Designing a nanobody against an Acinetobacter LprI family protein

How does a binder grip a helical surface where aromatic and aliphatic side chains lie among amides and charges of both signs? Covering the oily parts is generally favorable, but any polar group buried along with them gives up water and needs a new partner. That is the problem posed by our target, a lysozyme inhibitor LprI family protein from Acinetobacter.

The target sequence: MKNILLILLGLLSSFSAYAQCQTGNVYTDIACYEKKLKEDKQELNKIYNGFYASLDEEGKTTLNESQKAWIVYREKECNGLMAYFAPESQGGGPYLMTLSCTVTKTAERIKELKGYLE

The starting nanobody: QVQLQESGGGLVQAGGSLRLSCAASGSISSFLAMDWDRQAPGKQRELVATITRGGSTKYADSVKGRFTISRDNAKNTVYLQMNSLKPEDTAVYYCNAFDLRPTDDDGLYWGQGTQVTVSS

Structure prediction before any mutation:
Amino acid sequence: MKNILLILLGLLSSFSAYAQCQTGNVYTDIACYEKKLKEDKQELNKIYNGFYASLDEEGKTTLNESQKAWIVYREKECNGLMAYFAPESQGGGPYLMTLSCTVTKTAERIKELKGYLE
Amino acid sequence: QVQLQESGGGLVQAGGSLRLSCAASGSISSFLAMDWDRQAPGKQRELVATITRGGSTKYADSVKGRFTISRDNAKNTVYLQMNSLKPEDTAVYYCNAFDLRPTDDDGLYWGQGTQVTVSS
Repeated sequence: MKNILLILLGLLSSFSAYAQCQTGNVYTDIACYEKKLKEDKQELNKIYNGFYASLDEEGKTTLNESQKAWIVYREKECNGLMAYFAPESQGGGPYLMTLSCTVTKTAERIKELKGYLE
Repeated sequence: QVQLQESGGGLVQAGGSLRLSCAASGSISSFLAMDWDRQAPGKQRELVATITRGGSTKYADSVKGRFTISRDNAKNTVYLQMNSLKPEDTAVYYCNAFDLRPTDDDGLYWGQGTQVTVSS
């Protein structure tokens, strides 16, 4: 009962965010996530710059502080905390974990900033 | 890629003054903001002062009235004038810049830091 529920929860979480880049080949999946990260950084920068331009000087300062804090948070979470718990292994597995974390956090930030513009 | 280099730190008596400089390897006129942060031993890094491209400034409450941030676009340099220094101001001071043009990084650039030590 308990083990079946944990398996289902794991499958559901995998299904929601990573289906496109989860082929089972570590290096294929890394390439997929690297491409997505590049695209998402371009989109984030576009959205951010548009939002920034719409704000008065106080709003610009507040947005800059928020984005700086988010960049630091993403780095410490994905390349700090998650990397600490990643299996010590040879090959690309640990990097795939931290890269997919970075992609997920970046996509979430895009949605957060778009929410202010709606 | 922009490089930032801090200078002007050192040892000073309480009540004294220091002026920190942050020299950029390229033009700073396009940066959305330039900040001074500080980190004391065992503490988290904190914002001290920020200046926007438009010249607006904001300060941490602990330094208001004592510290002044300014920028000189012709010299590609940002300054922090620190007056009436207190032992609590002892920290490594970091310059950073924020520029969201498409780059390899998320547009946040850090200096290496300069030590400020205020003796009682």

Numbering runs sequentially along each chain, not by an antibody scheme. Every structure here is modeled, so read every effect on binding as a prediction, not a measurement.

1. Can you tell me how binding shifts, if at all, with L32F/L100A/T103V? Prediction: it shifts upward. In the binder's CDR1 loop, Phe32 keeps leucine's contacts with target Tyr48 and Tyr52, adds Asn49, and moves its backbone hydrogen bond from Tyr52 to Asn64. In CDR3, Ala100 still meets target Tyr48 and gains a backbone bond to Asn45, while Val103 rests against target Lys38 and Gln42, where threonine only grazed Asn45. Closer packing may explain the gain, though no single replacement can claim it. All three carry forward.

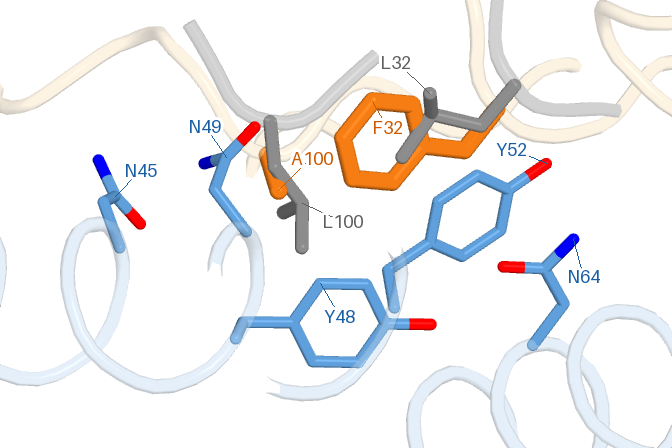
L32F and L100A near target Asn45, Tyr48, Tyr52 and Asn64, with old side chains gray, new ones orange and target residues blue. Throughout, dashed lines are the polar contacts of just the one model drawn; the text follows the consensus of the predictions, so the two can differ.

2. Is the F32Y/T50S/D106T variant a weaker or stronger partner? Prediction: much weaker than the best design so far. No reliable pose emerges, so we can reason only from the old contacts. Binder Asp106 pairs with target Arg74, and neutral threonine cannot keep that salt bridge, which is one possible cause.

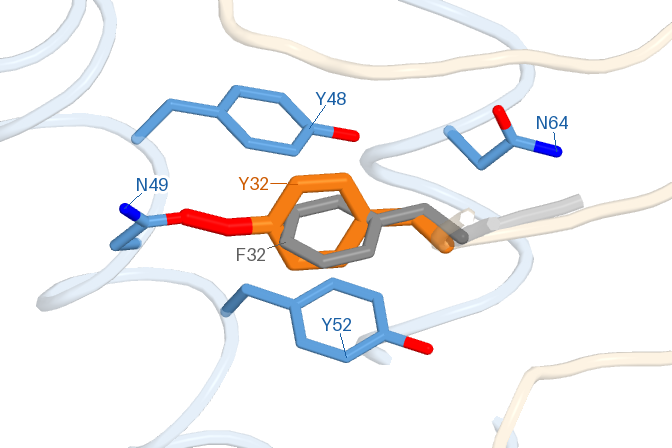
F32Y beside target Tyr48, Asn49, Tyr52 and Asn64.

3. How does F32L/K58Y/P102A alter the interaction? Prediction: it is diminished. Binder Leu32 lacks phenylalanine's contacts with target Asn49 and Asn64, and Tyr58, in CDR2, gives up lysine's salt bridge to target Glu65. Binder Ala102 preserves the backbone bond to target Asn45, so suspicion falls on the other two.

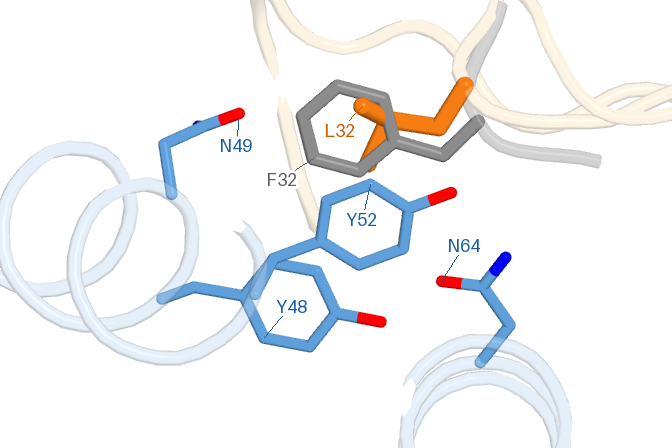
F32L beside target Tyr48, Asn49, Tyr52 and Asn64.

4. With P102R/V103I/L108Y, would the binder hold on more firmly? Prediction: no, far less firmly. All three CDR3 side chains grow, including the one lying against target Lys68 and Ile71. Crowding is plausible, but there is no trustworthy complex to confirm it.

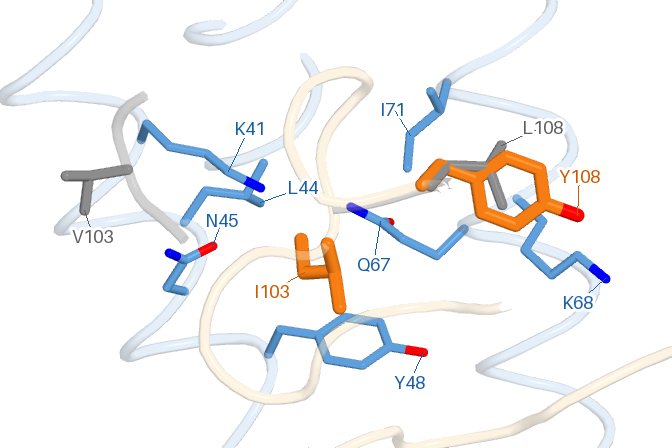
V103I and L108Y laid onto the earlier design's pose, near target Leu44, Tyr48, Lys68 and Ile71.

5. What's the likely effect of T50G/K58G/L108N? Prediction: a large loss in binding, with no dependable pose. The binder gives up the charge that pairs with target Glu65 and puts a polar amide where leucine covers target Lys68 and Ile71. Either could be costly.

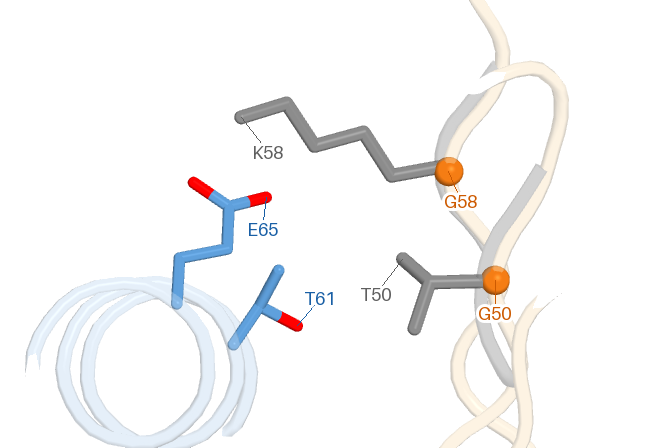
K58G and T50G laid onto the earlier design's pose, near target Thr61 and Glu65.

6. Which way does binding move, if at all, with L108F alone? Prediction: sharply downward. The model no longer places the binder convincingly. Phenylalanine is hydrophobic too, so the patch at target Lys68 and Ile71 probably needs leucine's size and branched shape as well as its oiliness.

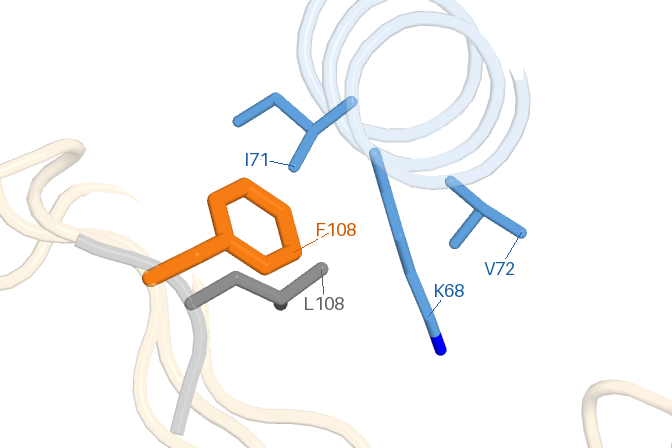
L108F beside target Lys68, Ile71 and Val72.

7. Does A33S make a weaker or stronger partner? Prediction: stronger, it appears. Like alanine, this CDR1 serine sits against target Asn64, but it also hydrogen-bonds to Lys68. A small hydroxyl seems to suit these polar neighbors. Farther off, binder Ala100 gains a backbone bond to target Asn49, and binder Asp104 a salt bridge to target Lys38. Ser33 joins the best design so far.

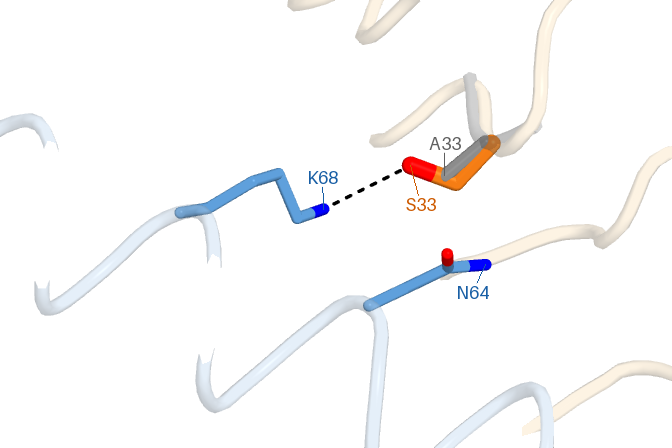
A33S beside target Asn64 and Lys68.

8. What does F32Y/D35G/F98S do to the interaction? Prediction: it is greatly diminished, and the pose is uncertain. The binder loses both Asp35, which pairs with target Lys68, and the Phe98 ring, which spans target Tyr48, Gln67, Lys68 and Ile71. That probably hollows out the center of the interface.

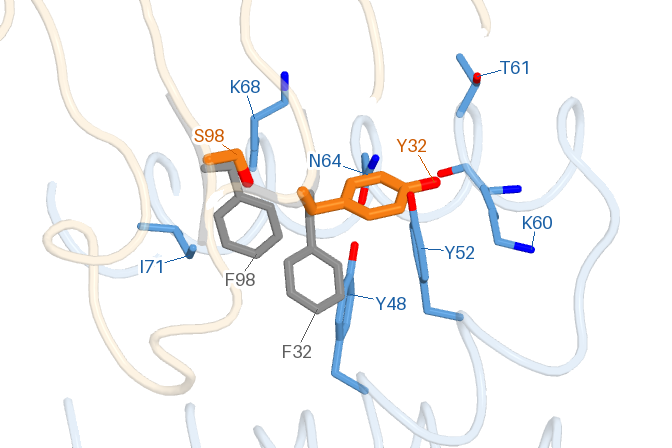
F32Y and F98S laid onto the earlier design's pose, near target Tyr48, Tyr52, Asn64 and Ile71.

9. Would T50R/V103M/D106I give a firmer hold? Prediction: no, a far looser one. Isoleucine cannot replace binder Asp106's salt bridge to target Arg74, and Arg50 brings bulk and positive charge near target Lys68. Without a credible pose, both explanations remain guesses.

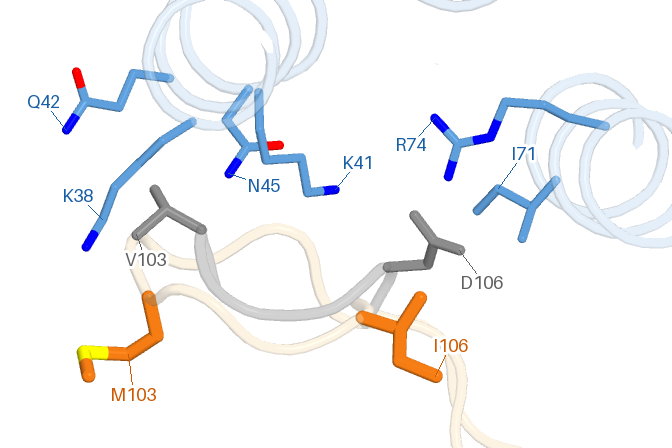
D106I and V103M laid onto the earlier design's pose, near target Gln42, Ile71 and Arg74.

10. What should we expect from S33G/S56I/N96S? Prediction: likely a large loss. Binder Gly33 drops the hydrogen bond to target Lys68, although Ser96 in CDR3 makes one. In CDR2, Ile56 touches target Glu57 without serine's hydrogen bond, and binder Thr52 loses its bond there too. Leaving that carboxylate beside an oily group may outweigh new framework contacts with target Glu65 and Lys68.

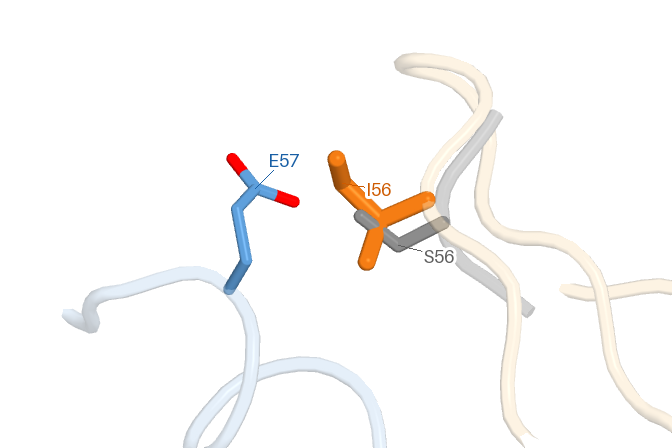
S56I beside target Glu57.

11. Can you say how binding shifts with S56H/A100F/D106I? Prediction: steeply downward, leaving no reliable pose to inspect. A ring at binder position 100 may disturb the backbone bonds to target Asn45 and Asn49, and the acid facing target Arg74 is again removed.

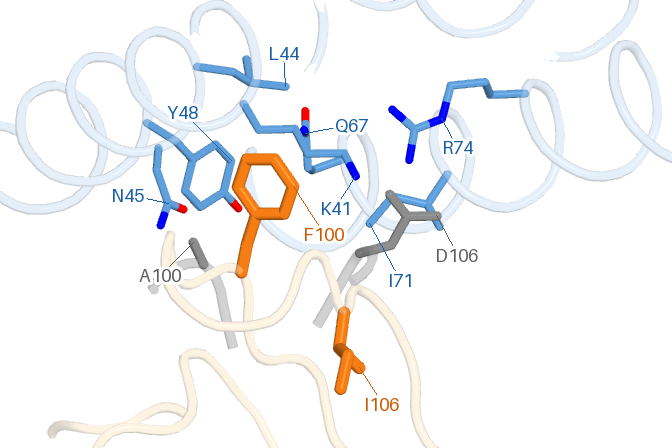
A100F and D106I near target Asn45, Tyr48, Ile71 and Arg74.

12. Is the D105E variant a weaker or stronger partner? Prediction: much weaker, it appears. Either acid at this CDR3 position only brushes target Lys41. Elsewhere, binder Asp104 loses its salt bridge to target Lys38, and binder Thr52 leaves target Thr61. The contacts do not readily explain so large a drop.

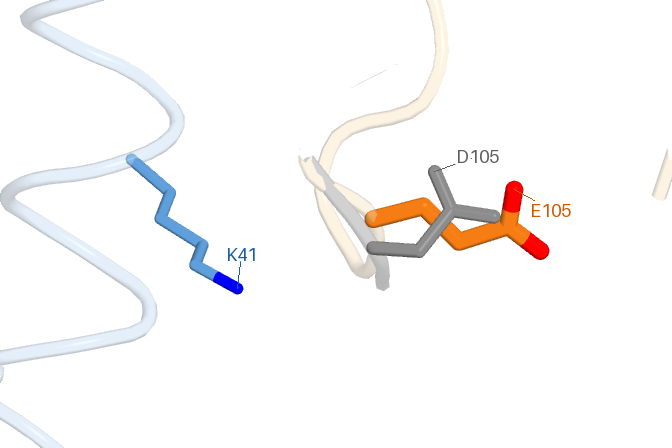
D105E beside target Lys41.

13. How does T50L/K58Q/P102G change the interaction? Prediction: it is greatly diminished. Binder Leu50 finds no lasting contact, Gln58 forfeits the salt bridge to target Glu65, and Gly102 loses the backbone bond to target Asn45. Binder Asp35 also ends up near target Glu65, so repulsion may compound a floppier CDR3.

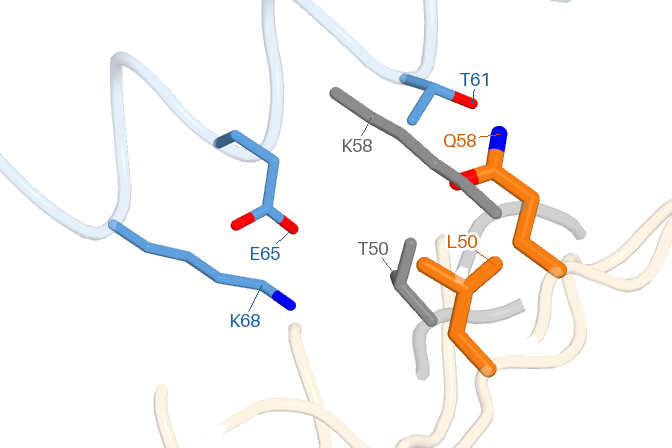
K58Q and T50L near target Thr61, Glu65 and Lys68.

14. Given G54S, would the binder grip more firmly? Prediction: no, far less firmly. The CDR2 serine hydrogen-bonds to target Glu57, which glycine hardly reaches. Yet binder Thr52 leaves target Thr61, and binder Ala100 loses its bond to target Asn49. Perhaps the new bond comes at the expense of the wider fit.

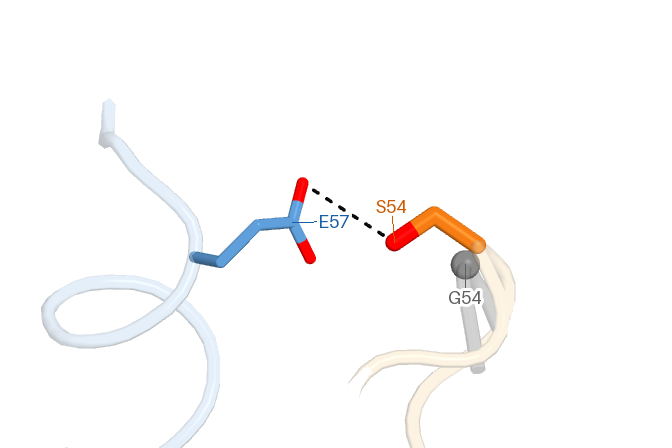
G54S beside target Glu57.

15. What's the likely effect of F32Y/T50L/R53K? Prediction: a loss in binding. Binder Tyr32 gains a hydrogen bond to target Asn49 but loses the backbone bond to Asn64, while binder Leu50 and Lys53 remain marginal. Binder Ser33 also parts from target Asn64 and Lys68, suggesting that CDR1 sits less well.

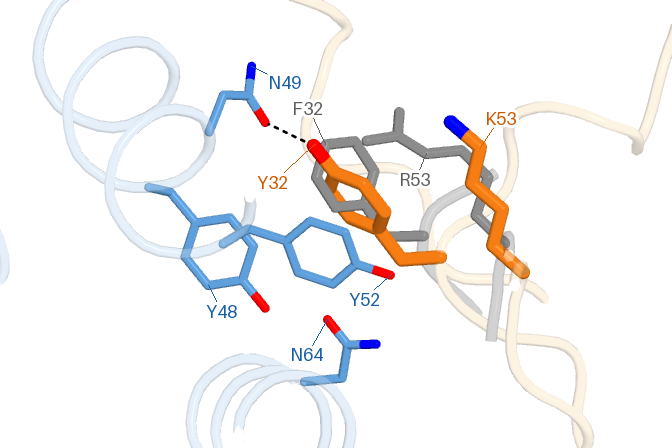
F32Y and R53K near target Tyr48, Asn49, Tyr52 and Asn64.

16. How does binding shift, if at all, with V103G? Prediction: downward. Valine leans on target Gln42, whereas glycine holds no steady contact. Binder Asp104 and Asp106 pick up target Lys41, but apparently this does not repay the lost packing and added flexibility.

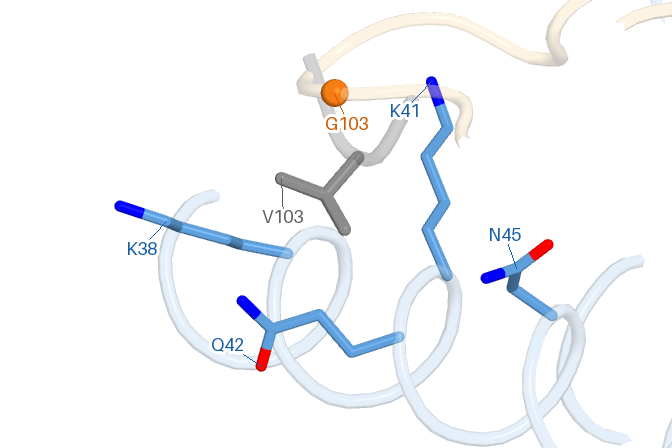
V103G near target Lys38, Lys41, Gln42 and Asn45.

17. Is G54S/P102S/D105E a weaker or stronger partner? Prediction: stronger, it appears. Binder Ser54 bonds to target Glu57, Ser102 keeps the backbone bond to target Asn45, and Glu105 now forms salt bridges with target Lys41 and Arg74. Binder Val103 reaches target Leu44, though Ser33 loses its contacts with target Asn64 and Lys68. Recall that G54S and D105E each fare badly alone. Removing proline may let CDR3 settle where the longer acid reaches both charges, but P102S is never tested by itself. All three are kept.

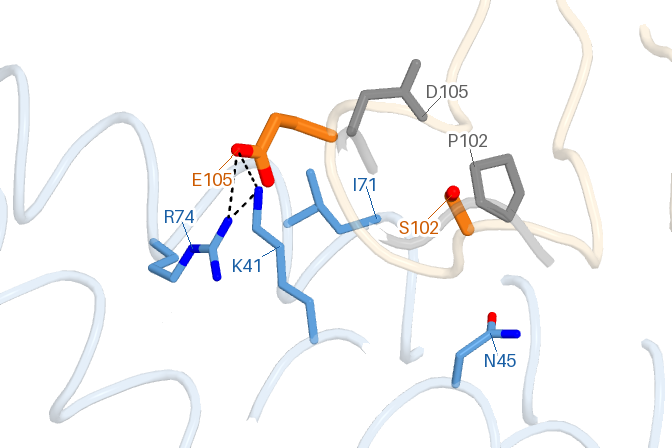
D105E and P102S near target Lys41, Asn45 and Arg74, with the earlier binder laid onto this variant's pose.

The best design overall is design 17, carrying L32F/A33S/G54S/L100A/P102S/T103V/D105E. It is predicted to bind far better than the start, with moderate confidence in its modeled interface.

Its sequence: QVQLQESGGGLVQAGGSLRLSCAASGSISSFFSMDWDRQAPGKQRELVATITRSGSTKYADSVKGRFTISRDNAKNTVYLQMNSLKPEDTAVYYCNAFDARSVDEDGLYWGQGTQVTVSS

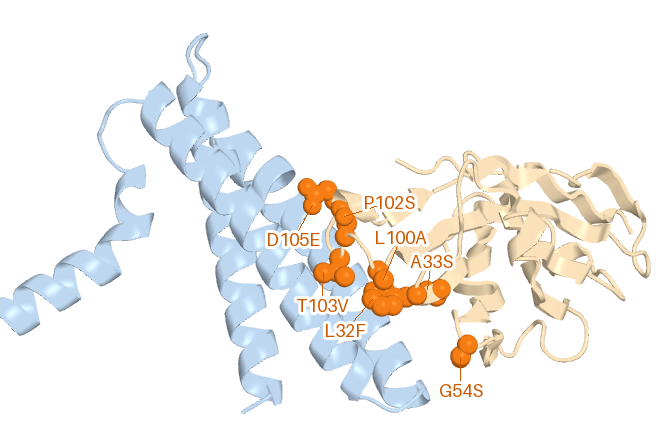
The whole final complex, with the target pale blue, the binder pale orange and side chains that differ from the start as orange spheres.

So what does this target want? The predictions favor a hydrophobic center of the right shape: binder Phe32 on target Tyr48 and Tyr52, binder Phe98 stretching from target Tyr48 to Ile71, binder Val103 by target Leu44, and binder Leu108 on target Lys68 and Ile71. Beside it, they favor a CDR3 whose backbone, from positions 100 to 103, hydrogen-bonds to target Asn45, here with small side chains at 100 and 102.

They also favor partners for the target's charges: binder Asp35 for target Lys68, binder Glu105 and Asp106 for target Lys41, that same Glu105 for target Arg74, and a CDR2 hydroxyl for target Glu57.

They argue against phenylalanine at binder position 108 and glycine at 103. Designs that remove the binder's charges at 35, 58 or 106, or replace its Thr50, also fare poorly, though always with other replacements present. Finally, they favor Ser54 and Glu105 only in the combination with Ser102, so judge each replacement together with the loops around it.